A binder for this site on adenylylsulfate kinase faced a mixed chemical problem. Flexible, positively charged arginines lay beside aromatic rings and small hydrophobic side chains, so charge pairing, hydrogen bonding and close packing all had to be accommodated on one surface.

Target sequence: MIVVICGPPGAGKTSIATRLRQALVLEYPTHTISLFHSDDYSRRTYERLYEEVRETGCDEIAIVDGTFYRRRWQTRFRSLSDVRVRFVYVTASLETCLARNRARAEADRIDEQGVHVVYREFSEPAADVRIDTDECSVSEAVERVVAAVRTWM

Starting minibinder, 68 residues: MEKVLEMLKEVWPEEDAEEFVDFVRSKGVFSEEQVEKIEKGVEEYLERNGEVDEESFYTEITIVIDSL

Predicted structure:
């Protein structure tokens, strides 16, 4: 199974994805739980993410953390026929996204014009789970995603 | 925009370069001067990065388009 954690920069995706991996390792001890971050790639990011997960087996859960703000990237992952793909859309207000980005370490901080562009241009996916981190905690969000994974398994 | 396509074909599959050009065209009708600014933005991106990263490239060129 592939679980895509997508949404605007600063929405809380990486926090949710990291804790989701920890929770799934405990719940599914016979599965291999993998986590891939788009931020770990500097070139051909979505092509490389796709290649990492396209052969995900039935005894594996691959968590993919990236914006996926263009519909083309979402559609490409959904076109995988031999593996289940599920989208978790993580959002917050633009103000919250900007504030969280400013609070990042300088090395991880995104240019604010880039945050604005990605937020404005975001093609909202037909997501299996929608989370608004202005309205719930990361802990609550992780509990909701784990509950959803139980139904998809 | 033919110049953009020719620059991108050197570092990116033709189909991907054509899709990017179609994306730029979807943002509006640009004057010759505005097209030259977009072309310069693409050239400067490639000088800095050597290759295309889809997310950063689309985002950075959209910033250029917004400044027109």
């Amino acid at each position: 199974m592939i679980v895509v954690i997508c949404g605007p920069p600063g929405a809380g995706k990486t926090s949710i994805a990291t804790r989701l991996r920890q929770a799934l390792v405990l719940e599914y001890p016979t599965h291999t739980i993998s986590l891939f971050h788009s931020d770990d790639y500097s070139r051909r990011t979505y092509e490389r993410l796709y290649e990492e997960v396209r052969e995900t087996g039935c005894d594996e859960i691959a968590i993919v953390d990236g914006t996926f703000y263009r519909r083309r990237w979402q559609t490409r992952f959904r076109s995988l026929s031999d593996v289940r793909v599920r989208f978790v859309y993580v959002t917050a207000s633009l103000e919250t996204c900007l504030a969280r980005n400013r609070a990042r370490a300088e090395a991880d901080r995104i240019d604010e014009q880039g945050v604005h562009v990605v937020y404005r241009e975001f093609s909202e996916p037909a997501a299996d789970v929608r989370i608004d981190t202005d309205e719930c905690s990361v802990s609550e969000a992780v509990e909701r995603v784990v509950a959803a994974v139980r139904t998809w398994m | 925009m033919e110049k953009v396509l020719e620059m991108l074909k050197e570092v990116w599959p033709e189909e991907d370069a054509e899709e990017f050009v179609d994306f730029v065209r979807s943002k509006g009708v640009f004057s010759e001067e505005q097209v030259e600014k977009i072309e310069k933005g693409v050239e400067e991106y490639l000088e800095r990065n050597g290759e295309v990263d889809e997310e950063s490239f689309y985002t950075e060129i959209t910033i250029v388009i917004d400044s027109l």

The binder's helix 4 lay against the target's Tyr46, Tyr69, Trp73 and Val117, the preceding loop ran along target residues 42 to 45, and helix 2 reached target Arg72 and Glu121. Every structure and every verdict on binding here came from prediction, not measurement. Each variant carried one or more swaps in the binder and was compared with the template, the best design up to that point.

## Variant 1

Swapping Glu54 to Gln, Glu55 to Thr and Tyr58 to Phe gave a large predicted loss. In the template, these helix 4 residues had supplied a salt bridge to target Arg72 and hydrogen bonds to target Tyr46, Thr67 and Arg70. The variant could not be placed reliably on the target. Removing two charges and a hydroxyl may have stripped too much polar anchoring, though no single swap could be blamed.

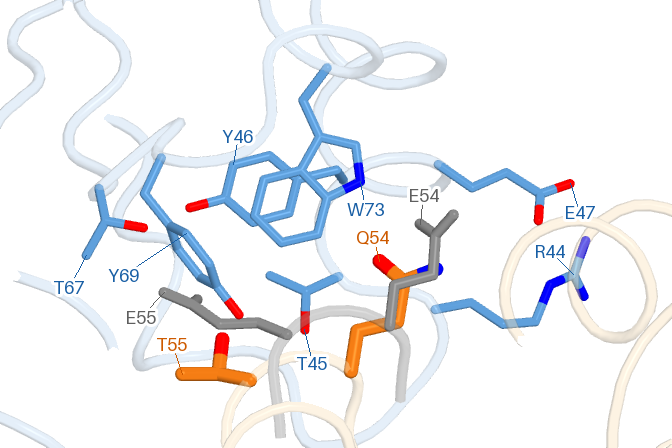
Glu54 to Gln and Glu55 to Thr near target Tyr46, Thr67, Tyr69 and Trp73, with old side chains gray, new ones orange and target residues blue. In every panel, a dashed line is a polar contact in that particular model; the text counts only contacts that most of the models share.

## Variant 2

Thr59 to Gln, in helix 4, ranked worse. The threonine had hydrogen-bonded to target Tyr69 and rested against Gly114 and Val117. No dependable model of the complex emerged, but a long polar side chain plausibly suited this largely nonpolar patch poorly.

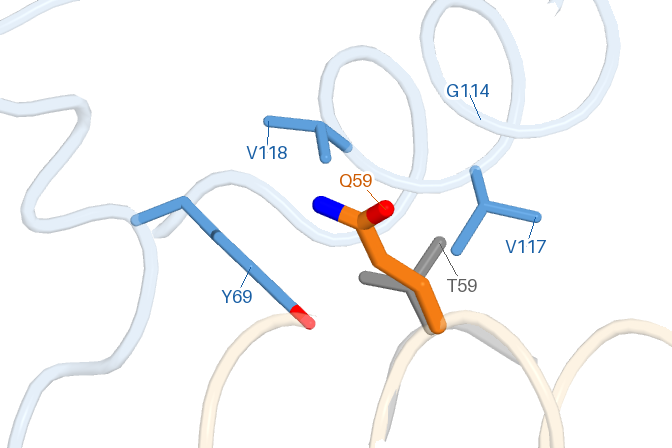
Thr59 to Gln beside target Tyr69, Gly114, Val117 and Val118.

## Variant 3

With Glu14 to Arg, predicted binding was much weaker. This helix 2 residue had made no consistent contact with the target, and the variant's placement was uncertain, so contacts did not explain the result. Longer-range repulsion from the target's arginines was one possibility.

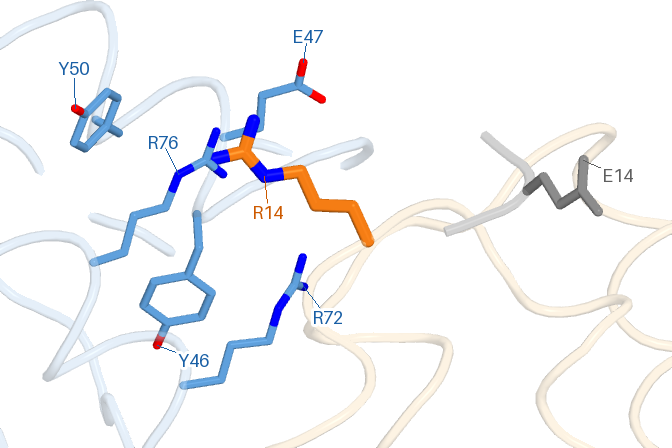
Glu14 to Arg, overlaid on the template's pose, with target Glu47, Arg72 and Arg76.

## Variant 4

The combination of Asn49 to Tyr, Glu51 to Tyr and Thr62 to Trp ranked far worse. Asn49, in helix 3, had no lasting target contact, whereas Glu51 in the loop had paired with target Arg43, and Thr62 in helix 4 had leaned on target Val117. The prediction settled on no clear arrangement. Either the lost charge or the bulk of three aromatics could have been responsible.

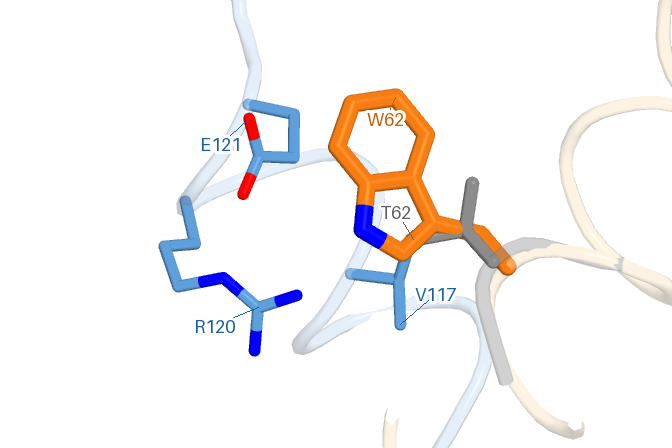
Thr62 to Trp near target Val117, Arg120 and Glu121.

## Variant 5

For Thr59 to Ser, the predicted effect was negative. Serine kept a hydroxyl that could in principle reach target Tyr69, but lacked threonine's methyl group for packing near Gly114 and Val117. Although no trustworthy pose was found, this result and the glutamine one suggested that nonpolar shape mattered more here than hydrogen bonding.

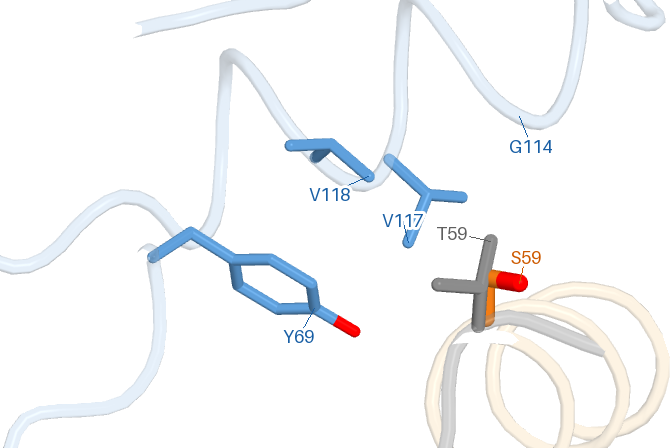
Thr59 to Ser among target Tyr69, Gly114, Val117 and Val118.

## Variant 6

Changing Ile63 to Phe weakened predicted binding. The isoleucine, in helix 4, had sat against target Gln113. A rigid ring may have fitted that spot less well, but the complex was too uncertain to show it.

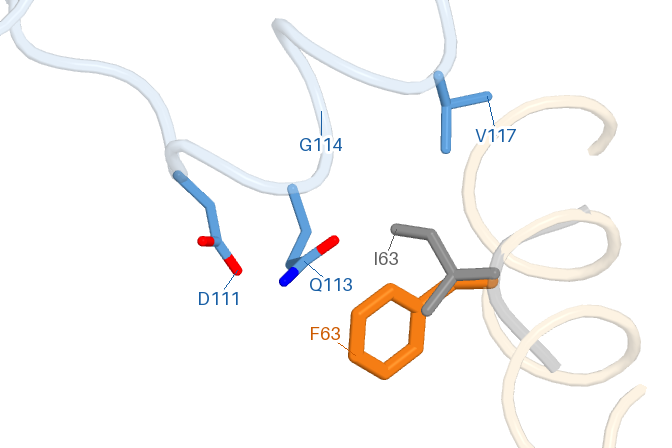
Ile63 to Phe near target Asp111, Gln113, Gly114 and Val117.

## Variant 7

Glu54 to Lys produced a large predicted loss. The glutamate had formed a salt bridge with target Arg72 and lain against Trp73, while the lysine variant had no convincing docked position. Charge reversal probably replaced attraction with repulsion in this arginine-rich region.

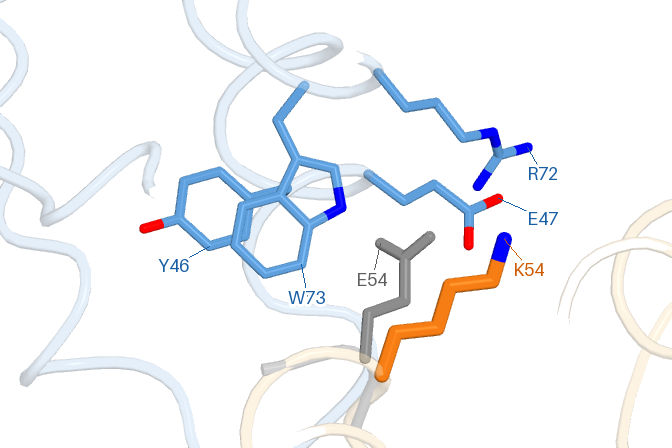
Glu54 to Lys, overlaid on the template's pose, with target Tyr46, Glu47, Arg72 and Trp73.

## Variant 8

Together, Val52 to Leu, Glu55 to Gln and Thr59 to Ile ranked better. Ile59 gave up threonine's hydrogen bond and its contact with target Gly114, and instead nestled against Tyr69, Val117 and Val118. Gln55 kept glutamate's hydrogen bonds to target Tyr46 and Thr67. Leu52, in the loop, only grazed the target, as valine had, and binder Asp53 lost contact with target Ser42.

A neutral amide may have been easier to bury among aromatic rings than a carboxylate, and isoleucine plausibly matched the valines better, but the credit could not be divided. This variant became the template.

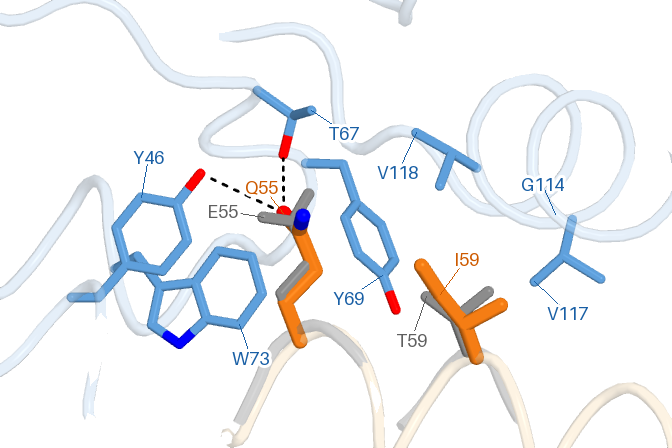
Glu55 to Gln and Thr59 to Ile against target Tyr46, Thr67, Tyr69, Trp73, Val117 and Val118.

## Variant 9

Predicted binding was weaker with Glu19 to Asp, Glu51 to Asn and Glu54 to Arg. Asp19, in helix 2, still touched target Arg72 but made no salt bridge, and Asn51 left target Arg43 and merely brushed Arg44. Arg54 abandoned target Arg72 and Trp73 to pair with Glu47. New contacts elsewhere, including a salt bridge from binder Glu15 to Arg72, did not compensate. The earlier lysine result made position 54 the likeliest cause, without proving it.

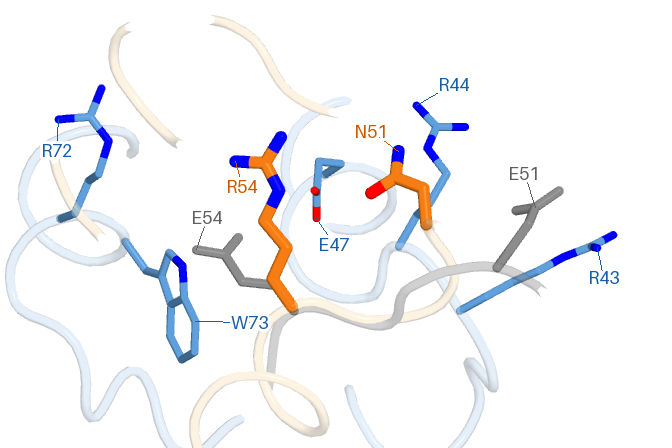
Glu54 to Arg and Glu51 to Asn with target Arg43, Arg44, Glu47, Arg72 and Trp73.

## Variant 10

Gln55 to Phe led to a predicted loss. The ring pressed against target Tyr46, Thr67, Tyr69, Trp73 and Val118, but could not make glutamine's hydrogen bonds to Tyr46 and Thr67. Binder Ile59 also lost contact with Tyr69. Despite its aromatic lining, this pocket appeared to want a polar partner.

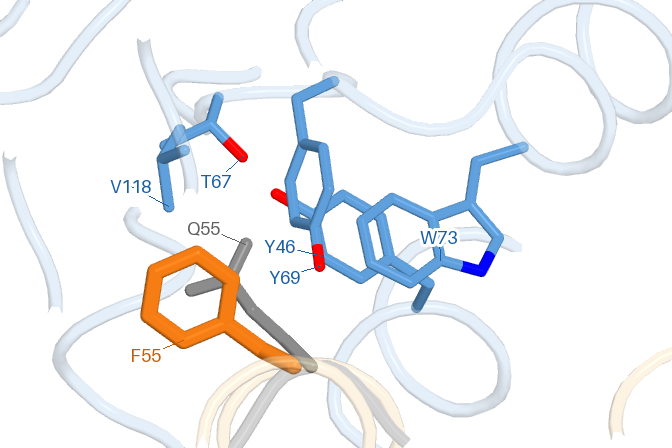
Gln55 to Phe amid target Tyr46, Thr67, Tyr69, Trp73 and Val118.

## Variant 11

Asp16 to Thr, Glu19 to Ala and Glu51 to Arg left the ranking essentially unchanged. On helix 2, both swapped residues lost their salt bridges to target Arg72, although Thr16 hydrogen-bonded to it and Ala19 still touched it. Arg51 stayed against target Arg43 despite their like charges, and binder Phe23 gained contact with target Arg70. These acids seemed individually negotiable, unless opposing effects had cancelled. The template was kept.

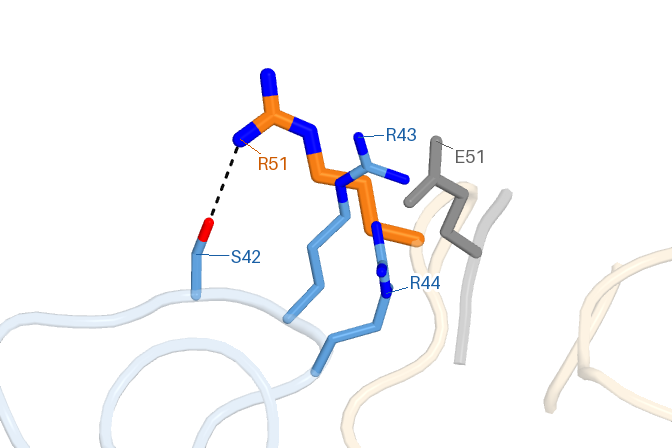
Glu51 to Arg beside target Ser42, Arg43 and Arg44.

## Variant 12

A predicted gain followed from Glu19 to Pro. Proline stayed against target Arg72 without the salt bridge. Elsewhere, the backbone of binder Glu15 hydrogen-bonded to Arg72, Phe23 met target Arg70, and Leu52 made a backbone-to-backbone hydrogen bond with target Arg44, while Glu54 lost its hydrogen bond to target Trp73. Proline often strains a helix, but here a shorter side chain may have let the binder settle differently. This became the new template.

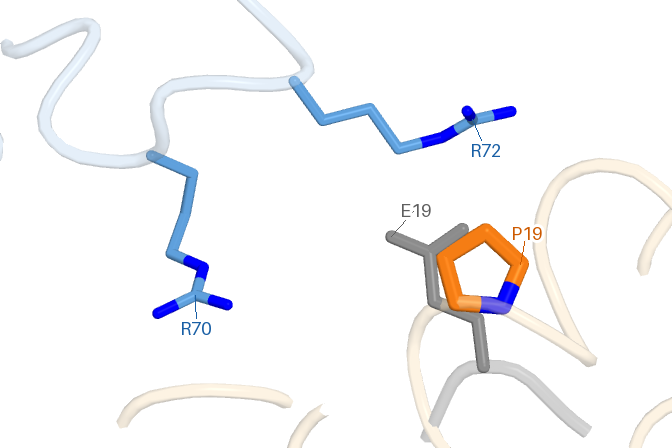
Glu19 to Pro near target Arg70 and Arg72.

## Variant 13

The predicted effect of Asp66 to Trp was strongly negative. In place of a salt bridge from helix 4 to target Arg120, the indole lay across His116, Val117 and Arg120. Farther away, binder Glu51 and Glu54 lost contact with target Arg44, and Glu54 lost its hydrogen bond to the Thr45 backbone. The added packing apparently could not repay the lost charge pair and this wider disturbance.

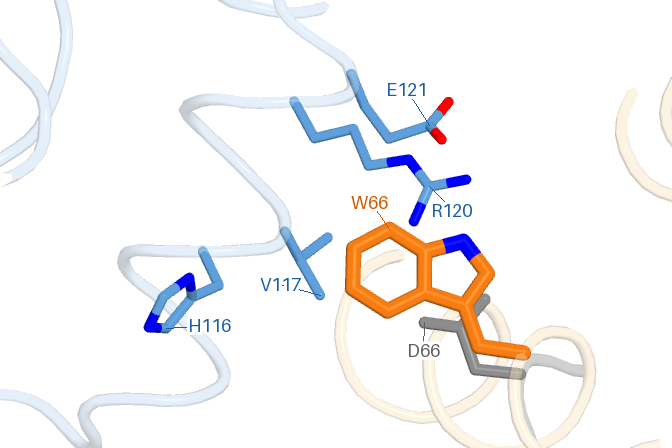
Asp66 to Trp with target His116, Val117, Arg120 and Glu121.

## Variant 14

A variant with Asp16 to Phe, Asp53 to Gly and Ile59 to Glu ranked much worse. Asp16 had paired with target Arg72, Asp53 had hydrogen-bonded to both the side chain and backbone of target Thr45, and Ile59 had covered target Tyr69, Val117 and Val118. No reliable pose remained. Removing the loop's anchor and putting a charge against valines were both plausible causes, but neither was tested alone.

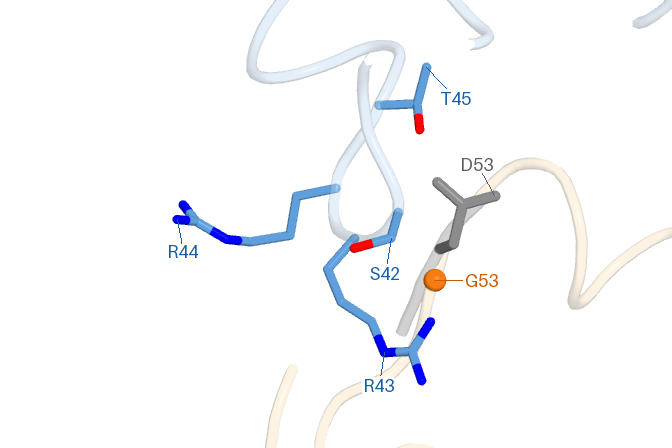
Asp53 to Gly, overlaid on the template's pose, with target Ser42, Arg43, Arg44 and Thr45.

## Variant 15

Pro19 to Asp strengthened predicted binding. Like proline, aspartate rested on target Arg72 without a salt bridge. Binder Glu15 lost its backbone hydrogen bond to Arg72, and Ile59 lost contact with target Tyr69, so the contact changes did not account for the gain. Aspartate may have eased helix strain while staying short and adding favorable charge. Its success also suggested that the other swaps had caused the loss in variant 9. It was carried forward.

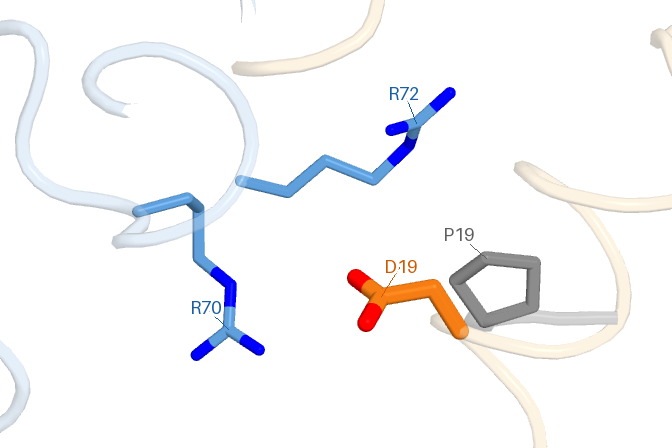
Pro19 to Asp near target Arg70 and Arg72.

## Variant 16

Glu18 to Leu, Gln55 to Glu and Ile59 to Thr gave far weaker predicted binding. Glu18, in helix 2, had no persistent target contact. Gln55 had hydrogen-bonded to target Thr67 beside Tyr69 and Trp73, and Ile59 had touched target Val118. The variant could not be docked with confidence. Restoring the starting residues at 55 and 59 may have undone the gain of variant 8, although Leu18 could also have contributed.

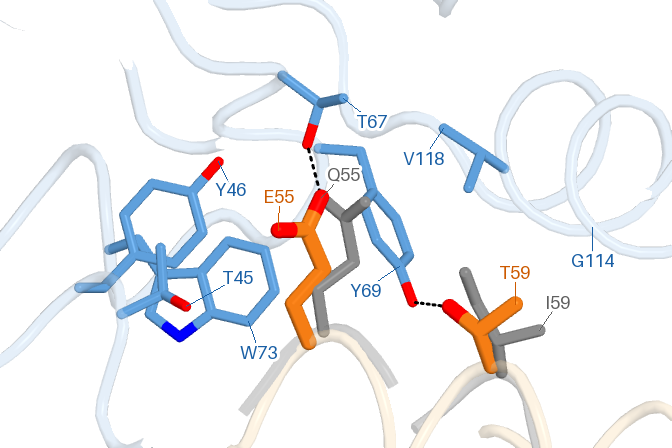
Gln55 to Glu and Ile59 to Thr with target Tyr46, Thr67, Tyr69, Trp73 and Val118.

## The resulting design

Variant 15 was the best overall, ranking far better than the start and giving a confidently predicted interface. It carried Glu19 to Asp, Val52 to Leu, Glu55 to Gln and Thr59 to Ile.

Final sequence: MEKVLEMLKEVWPEEDAEDFVDFVRSKGVFSEEQVEKIEKGVEEYLERNGELDEQSFYIEITIVIDSL

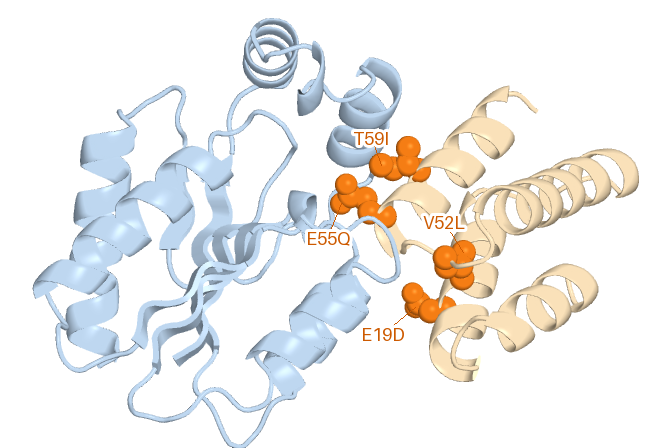
The whole final complex, with the target pale blue, the binder pale orange and side chains that differ from the start as orange spheres.

The predictions favored an acidic binder whose interface was carried by helix 4 and the preceding loop. In the final model, binder Asp53 held target Thr45, and Glu54, no longer paired with Arg72, hydrogen-bonded to the backbone of target residues 45 to 47. Binder Glu15 and Asp16 paired with target Arg72, and Asp66 with target Arg120. At binder position 19, a short side chain was preferred and a salt bridge was unnecessary.

In the middle of the interface, the predictions favored a hydrogen-bonding side chain such as glutamine at binder position 55, facing target Thr67, and a branched hydrophobic one such as isoleucine at 59, facing the target's valines, although these two were adopted together. They argued against positive charge at binder positions 14 and 54, serine or glutamine at 59, and aromatic rings at 55, 63 and 66.